Q: What surface does the binder cover?

A: The target is an addiction module toxin of the RelE/StbE family from an uncultured archaeon. The binder, a nanobody, lies across a strand near the toxin's N-terminus and the helices beside it. All binding results and structures here come from computation, not from experiment.

Q: Take these as the starting sequences, each numbered sequentially along its chain rather than by an antibody scheme.

Target: MEYQIIWSIKAADQMRSFDRSVAKRIHEKVDQLYQNPERFVEKLVRYPYYRLRVGDYRVILDIKHESVRILILKVGHRSKIYER

Starting nanobody: QVKLEESGGGLVQAGRSLRLSCAASEHILNFYKVGWFRQAPGKERESVAVITPFDGSTSYADSVKGRFTISRDNAKKTLYLQMNSLKPEDTAVYYCAASGSSRSSFPSWGQGTQVTVSS

Folding the sequences together gives this model.
């Protein structure tokens, strides 16, 4: 089962703000989620979302099993990802 | 969800040129895999040209190499296909497509634009 990866406007804008090498690394790790995403992500305790760790960066995402889609909600450095 | 809209198709004489445009709804072309596909009557849809995210490496179908050029302008949110030295065999509906993953197929497609090349 292959998941479609969809980047929210916010997450796409955040990716554009990173150094090219960081953005490429994050994108490569997100690509791995297209099959068996549960093997790579952690469920957040208080929220119905998941987290993917990429070095010092975090990707917050939603997994829509029924429509076989993963929505990338936001991405950022671990020290900033939970602000706002 | 990325929304894509093609334009620039039409009727053109063989040997002439045409440039297709694809407007995207977001500033995502830099890190999405994007491409042009085409489907001629009675045939399966085929890949014409693809740009990889970040590096911007391009790939082309053998039948269009040296004649077609894919490019993108992220600031304008537009993907282009420059088609030179057009042949009747290039007649097809042309689609732009985008994927947020380099590994998966293309889930997002435009509605298509007709290109007809007359002898």

What does Y32F, in the binder's CDR1, do?

A: The modelled interaction gets much weaker, with no reliable pose. Binder Y32 rests against target W7 and hydrogen bonds to its backbone. Phenylalanine keeps the ring but lacks the hydroxyl, which suggests that this bond matters. The starting design remains the running best.

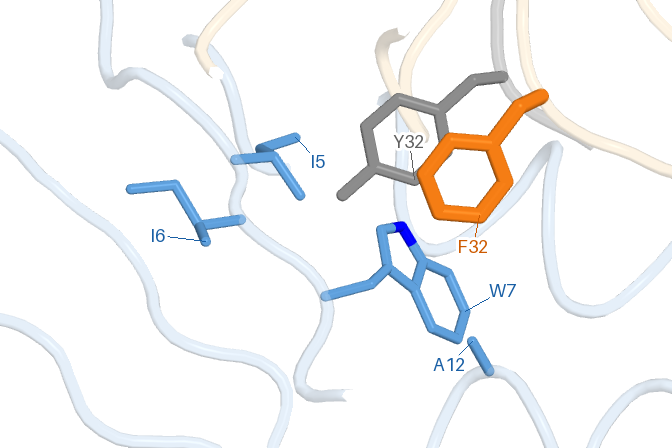
Y32F is shown near target I5, I6, W7 and A12, with the old side chain gray, the new one orange and target residues blue. Here and below, any dashes link polar atoms that lie close in one sampled model; the discussion ignores those that don't recur across predictions.

Q: How about G100Y/S101K in CDR3?

A: Together they make the modelled interaction far weaker. Binder G100 forms a backbone hydrogen bond to target W7, while S101 touches target I5 and hydrogen bonds to target D31. The variant has no dependable placement. Large side chains may crowd this close approach, though neither substitution can be singled out.

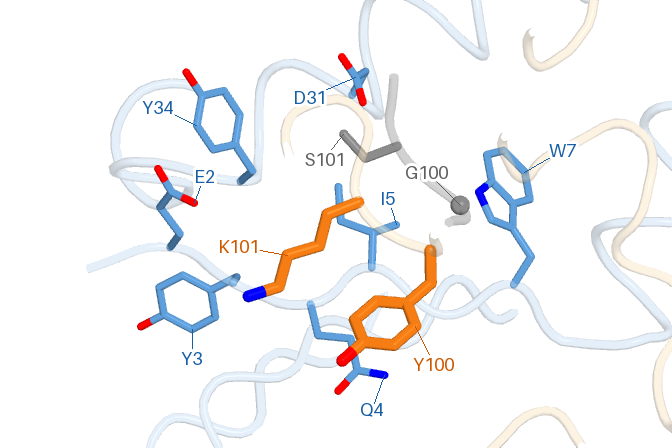
G100Y/S101K is shown with target Q4, I5, W7 and D31.

Q: And F31L in CDR1?

A: The modelled interaction gets stronger, and this design becomes the running best. Like phenylalanine, leucine nestles against target W7, A12 and H27 and keeps a backbone hydrogen bond to that histidine, but it also reaches target M15. A smaller, branched side chain probably fits this largely hydrophobic patch more snugly.

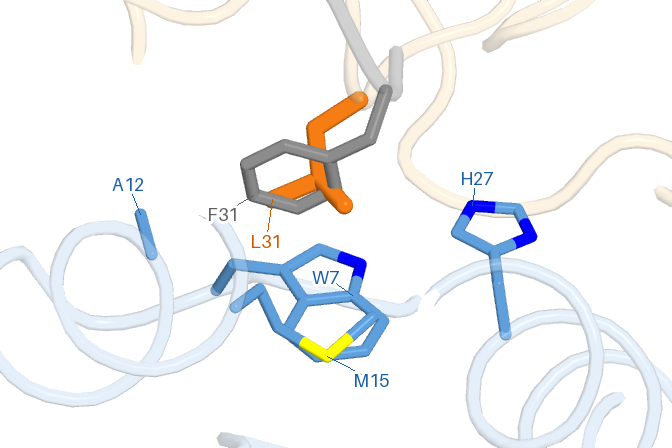
F31L is shown among target W7, A12, M15 and H27.

Q: What follows from L31D?

A: A much weaker modelled interaction, with no trustworthy pose. Aspartate is branched like leucine, but it would bring a charge to the patch around target W7, A12 and M15. Shedding its water there is likely to be costly, so leucine stays.

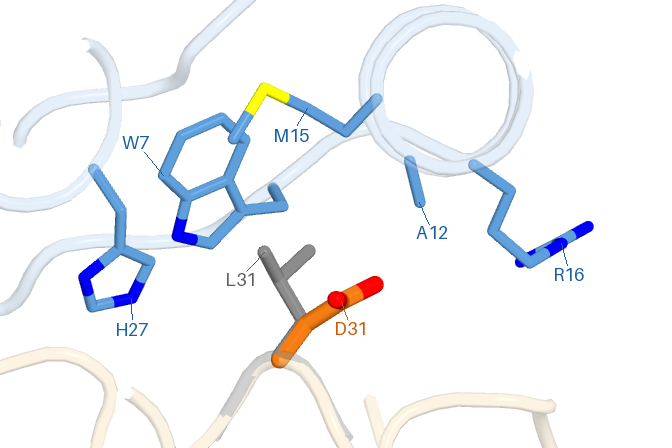
L31D is shown with target W7, A12, M15 and H27.

Q: What about F54H in CDR2?

A: Here the modelled interaction weakens sharply. Binder F54 lies along target A23, K24 and H27, and its backbone hydrogen bonds to target R20. Histidine yields no credible placement. Its smaller, more polar ring is presumably a poorer cover for the alanine and the lysine's hydrocarbon stem.

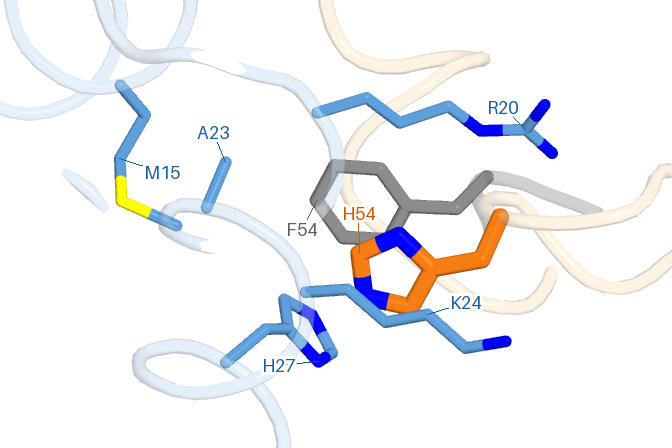
F54H is shown beside target R20, A23, K24 and H27.

Q: How does G100D/P107A, in CDR3, fare?

A: The modelled interaction is far weaker. Binder D100 touches target Q4 in place of glycine's backbone bond to target W7, and A107 loses proline's contact with Q4. Binder S101 also leaves target I5, while S102 loses its backbone bond to target D31 and R103 its contact there. The loop seems to be displaced, by either substitution or both.

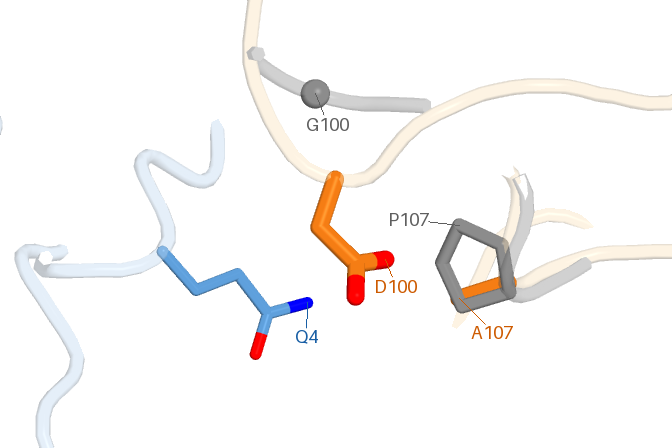
G100D/P107A is shown with target Q4.

Q: What happens with Y32I/S101A, spanning CDR1 and CDR3?

A: This design has a much weaker modelled interaction and an uncertain pose. Isoleucine offers neither the ring nor the hydroxyl that binder Y32 presents to target W7, and alanine cannot make the side-chain bond from S101 to target D31. Either loss could contribute.

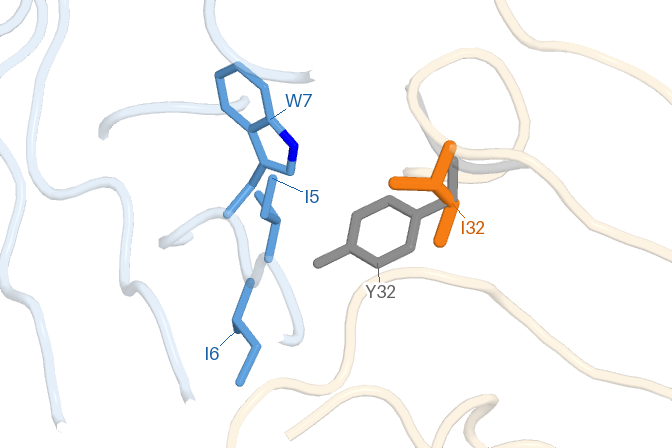
Y32I is shown near target I5, I6 and W7.

Q: And L31F/P53A, in CDR1 and CDR2?

A: The modelled interaction becomes far weaker, and no placement is convincing. Phenylalanine replaces the leucine that reaches target M15, while alanine removes the proline ring that leans on target H27. Both positions touch that histidine, so their effects are hard to separate.

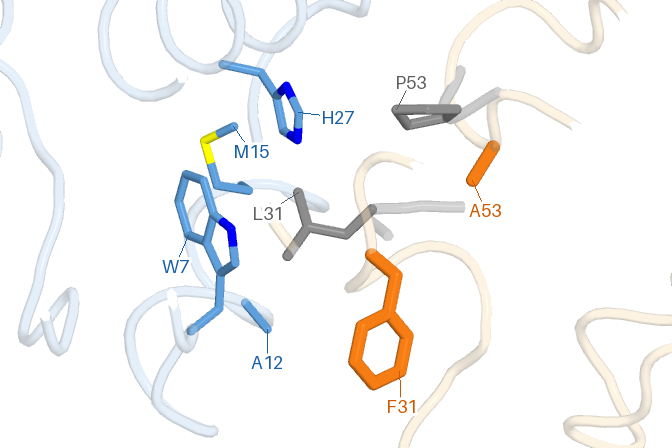
L31F/P53A is shown with target W7, A12, M15 and H27.

Q: What does S102P/S104G do in CDR3?

A: It makes the modelled interaction stronger, and both substitutions join F31L in the running best. Binder S102 hydrogen bonds to target D31, whereas P102 sits against target Y34. Binder S104 contacts target E2, which G104 only grazes.

Contacts shift elsewhere too. Binder G100 trades its backbone bond to target W7 for one to target Q4, S99 gains a hydrogen bond to Q4, and the binder's own H27 meets target R16. Binder S101 leaves target I5, and R103 leaves target D31. A rigid proline near a flexible glycine may let the loop settle differently, but the credit belongs to the pair.

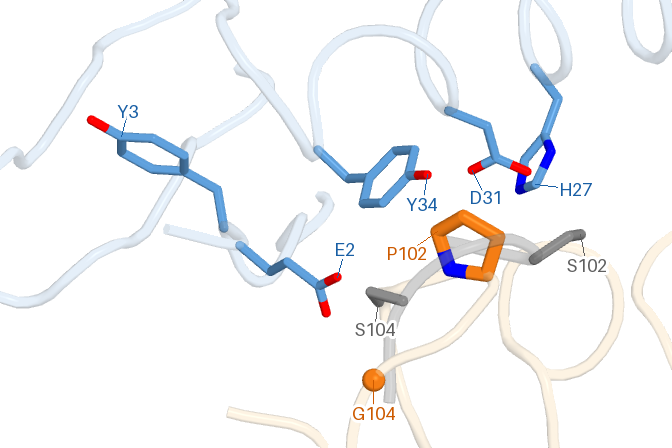
S102P/S104G is shown with target E2, Y3, D31 and Y34.

Q: How about S101R in that loop?

A: The modelled interaction gets weaker. In the running best, binder S101 only brushes target E2, Y3, Q4 and Y34. Arginine makes firmer contact with Q4, but binder S99 and S105 lose their hydrogen bonds to that glutamine, and R103 loses its contact with target Y34. The long side chain appears to unsettle its neighbours, so serine stays.

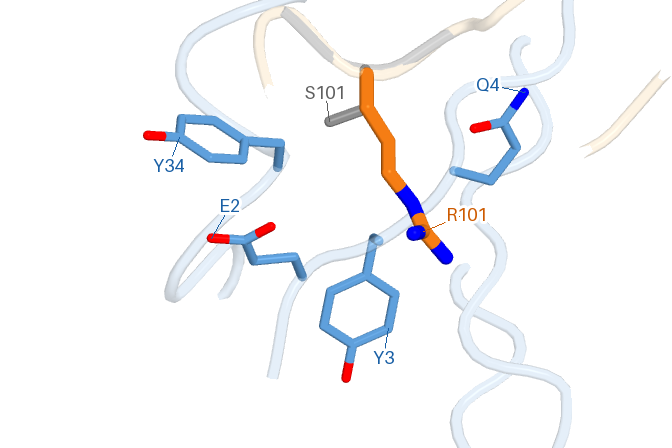
S101R is shown with target E2, Y3, Q4 and Y34.

Q: What comes of L31M/S101V?

A: The modelled interaction weakens greatly, leaving no reliable pose. Methionine is hydrophobic but lacks the branched shape that binder L31 sets against target W7, A12 and M15. Valine adds bulk beside the CDR3 backbone, where serine has only glancing contacts. The cause could lie at either site.

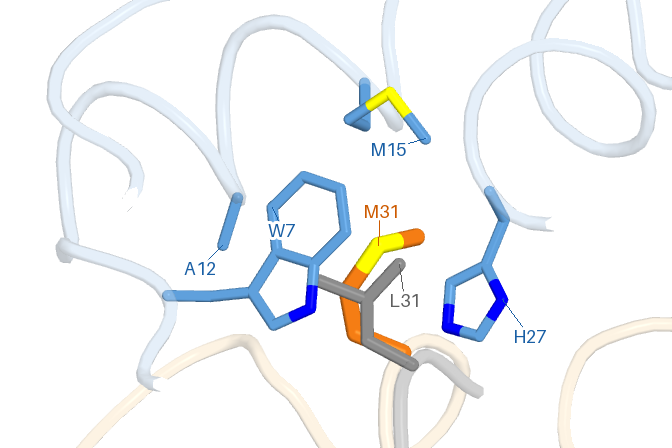
L31M is shown among target W7, A12, M15 and H27.

Q: And Y32H/F54G?

A: With these, the modelled interaction is much weaker and the binder's placement is unresolved. Histidine is probably too short to reproduce tyrosine's bond to the backbone of target W7, and glycine leaves no side chain to cover target A23, K24 and H27. Both positions are sensitive to single substitutions, though their shares here are unknown.

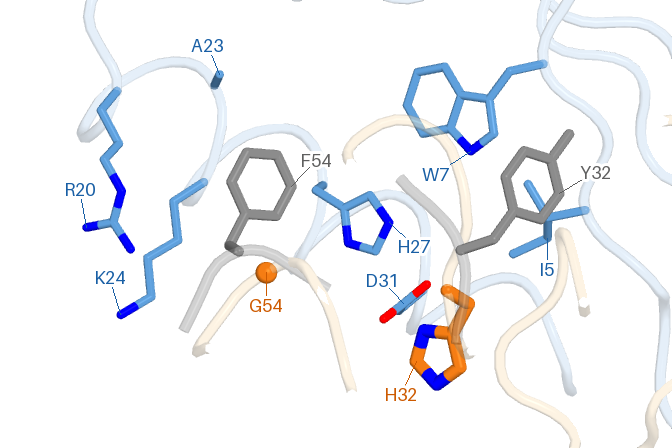
Y32H/F54G is shown with target W7, A23, K24 and H27.

Q: What does L31F do by itself?

A: It leaves the modelled interaction far weaker, without a dependable pose. Leucine's fit against target W7, A12, M15 and H27 again seems preferable. Yet phenylalanine does find a pose in the starting design, so the ring can be accommodated. The altered CDR3 may make it less welcome, but the contacts do not explain the size of the drop.

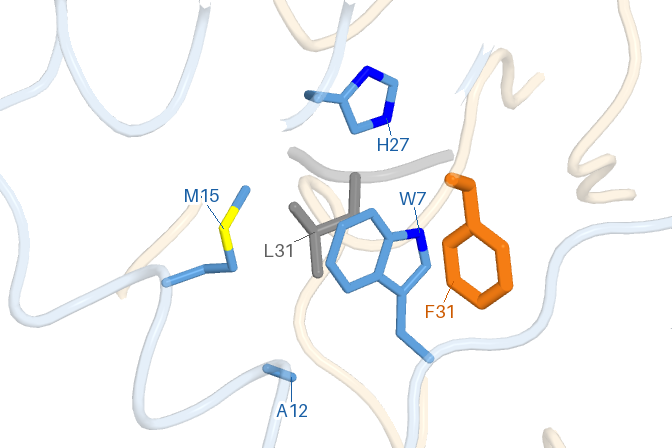
L31F is shown with target W7, A12, M15 and H27.

Q: How does S105G, in CDR3, compare?

A: The modelled interaction is essentially unchanged, and the running best keeps its serine. Binder S105 makes a backbone hydrogen bond to target Q4, whereas glycine merely skims that residue. The bond appears dispensable, perhaps because other loop residues also hold Q4.

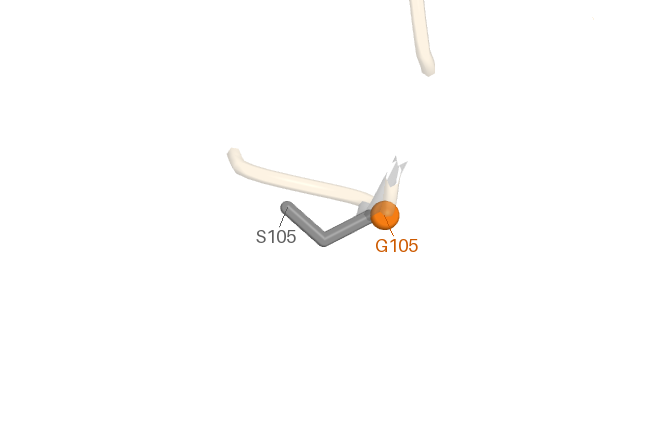
S105G is shown in close-up, with no target residue near enough to be drawn.

Q: What about G100T?

A: The modelled interaction gets much weaker, and no credible pose emerges. The backbone of binder G100 hydrogen bonds to target Q4 and to the backbone of target I5. Glycine can approach a strand closely and adopt angles that other residues resist, so threonine may crowd the strand or bend the loop away.

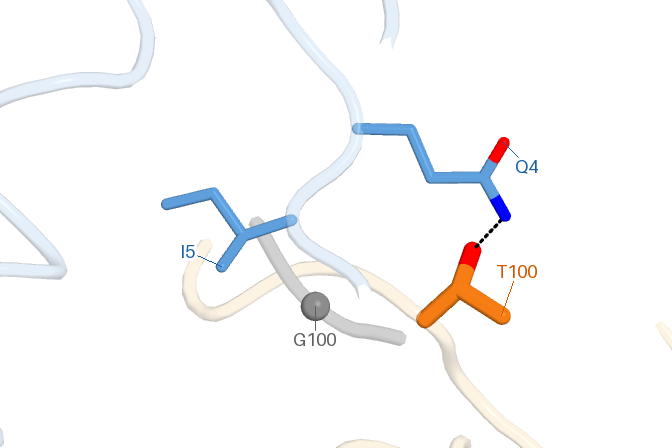
G100T is shown beside target Q4 and I5.

Q: And S99V, next door?

A: The result is a far weaker modelled interaction with a doubtful pose. Binder S99 hydrogen bonds to target Q4. Valine has no hydroxyl and is bulkier, so the lost bond, crowding or both may be responsible.

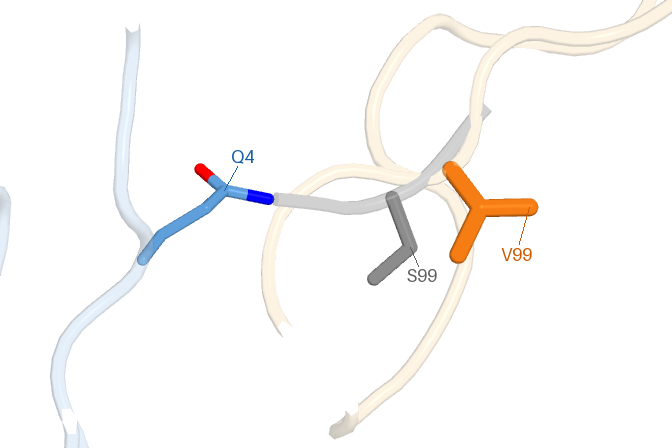
S99V is shown beside target Q4.

Q: What happens with L31P/G100D?

A: The modelled interaction is much weaker, and the binder finds no trustworthy placement. Proline constrains the backbone where binder L31 bonds to target H27, and has less reach toward target M15. Aspartate adds bulk and charge where binder G100 hugs target Q4 and I5. Either could be disruptive.

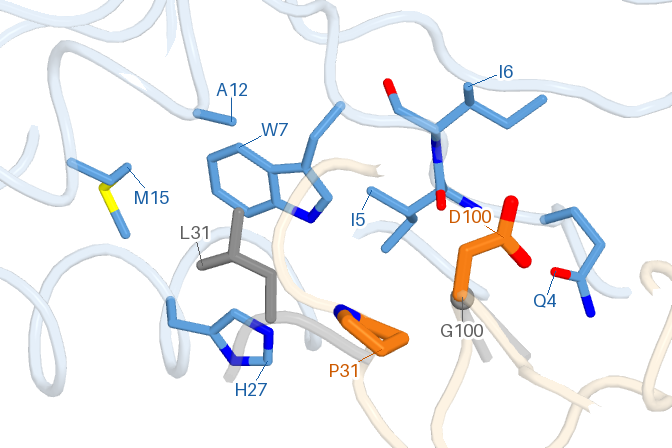
L31P/G100D is shown with target Q4, I5, W7, M15 and H27.

Q: Which design is best overall?

A: The one carrying F31L/S102P/S104G. Its modelled interaction is far stronger than the starting nanobody's, and its interface is predicted with confidence.

Final nanobody: QVKLEESGGGLVQAGRSLRLSCAASEHILNLYKVGWFRQAPGKERESVAVITPFDGSTSYADSVKGRFTISRDNAKKTLYLQMNSLKPEDTAVYYCAASGSPRGSFPSWGQGTQVTVSS

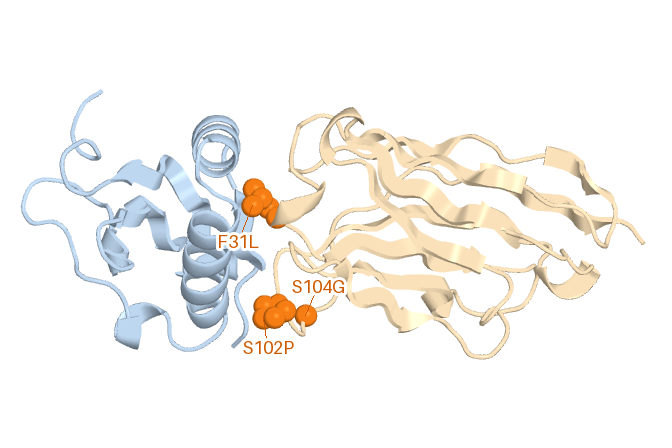
The whole final complex is shown with the target pale blue, the binder pale orange and the side chains that differ from the start as orange spheres.

Q: What does this target want from a binder?

A: The predictions favor hydrophobic side chains against the helices and small residues along the strand. Binder position 31 does best with leucine, against target W7, A12, M15 and H27. Position 32 needs tyrosine, apparently for its bond to the backbone of target W7, and position 54 prefers phenylalanine over target A23, K24 and H27. Nearby, binder P53 touches target H27 and D55 forms a salt bridge with target K24, though neither is varied alone.

In CDR3, the predictions favor serine at 99 for target Q4, glycine at 100 for a close approach to target Q4 and I5, and the pairing of P102, against target Y34, with G104. In this arrangement, binder R103 forms a salt bridge with target E2 and hydrogen bonds to target Y34 and Q35. Position 105 tolerates glycine.

They argue against a charge or a return to phenylalanine at binder position 31, losing the hydroxyl at 32, a smaller, polar ring at 54, and added bulk at 99 through 101.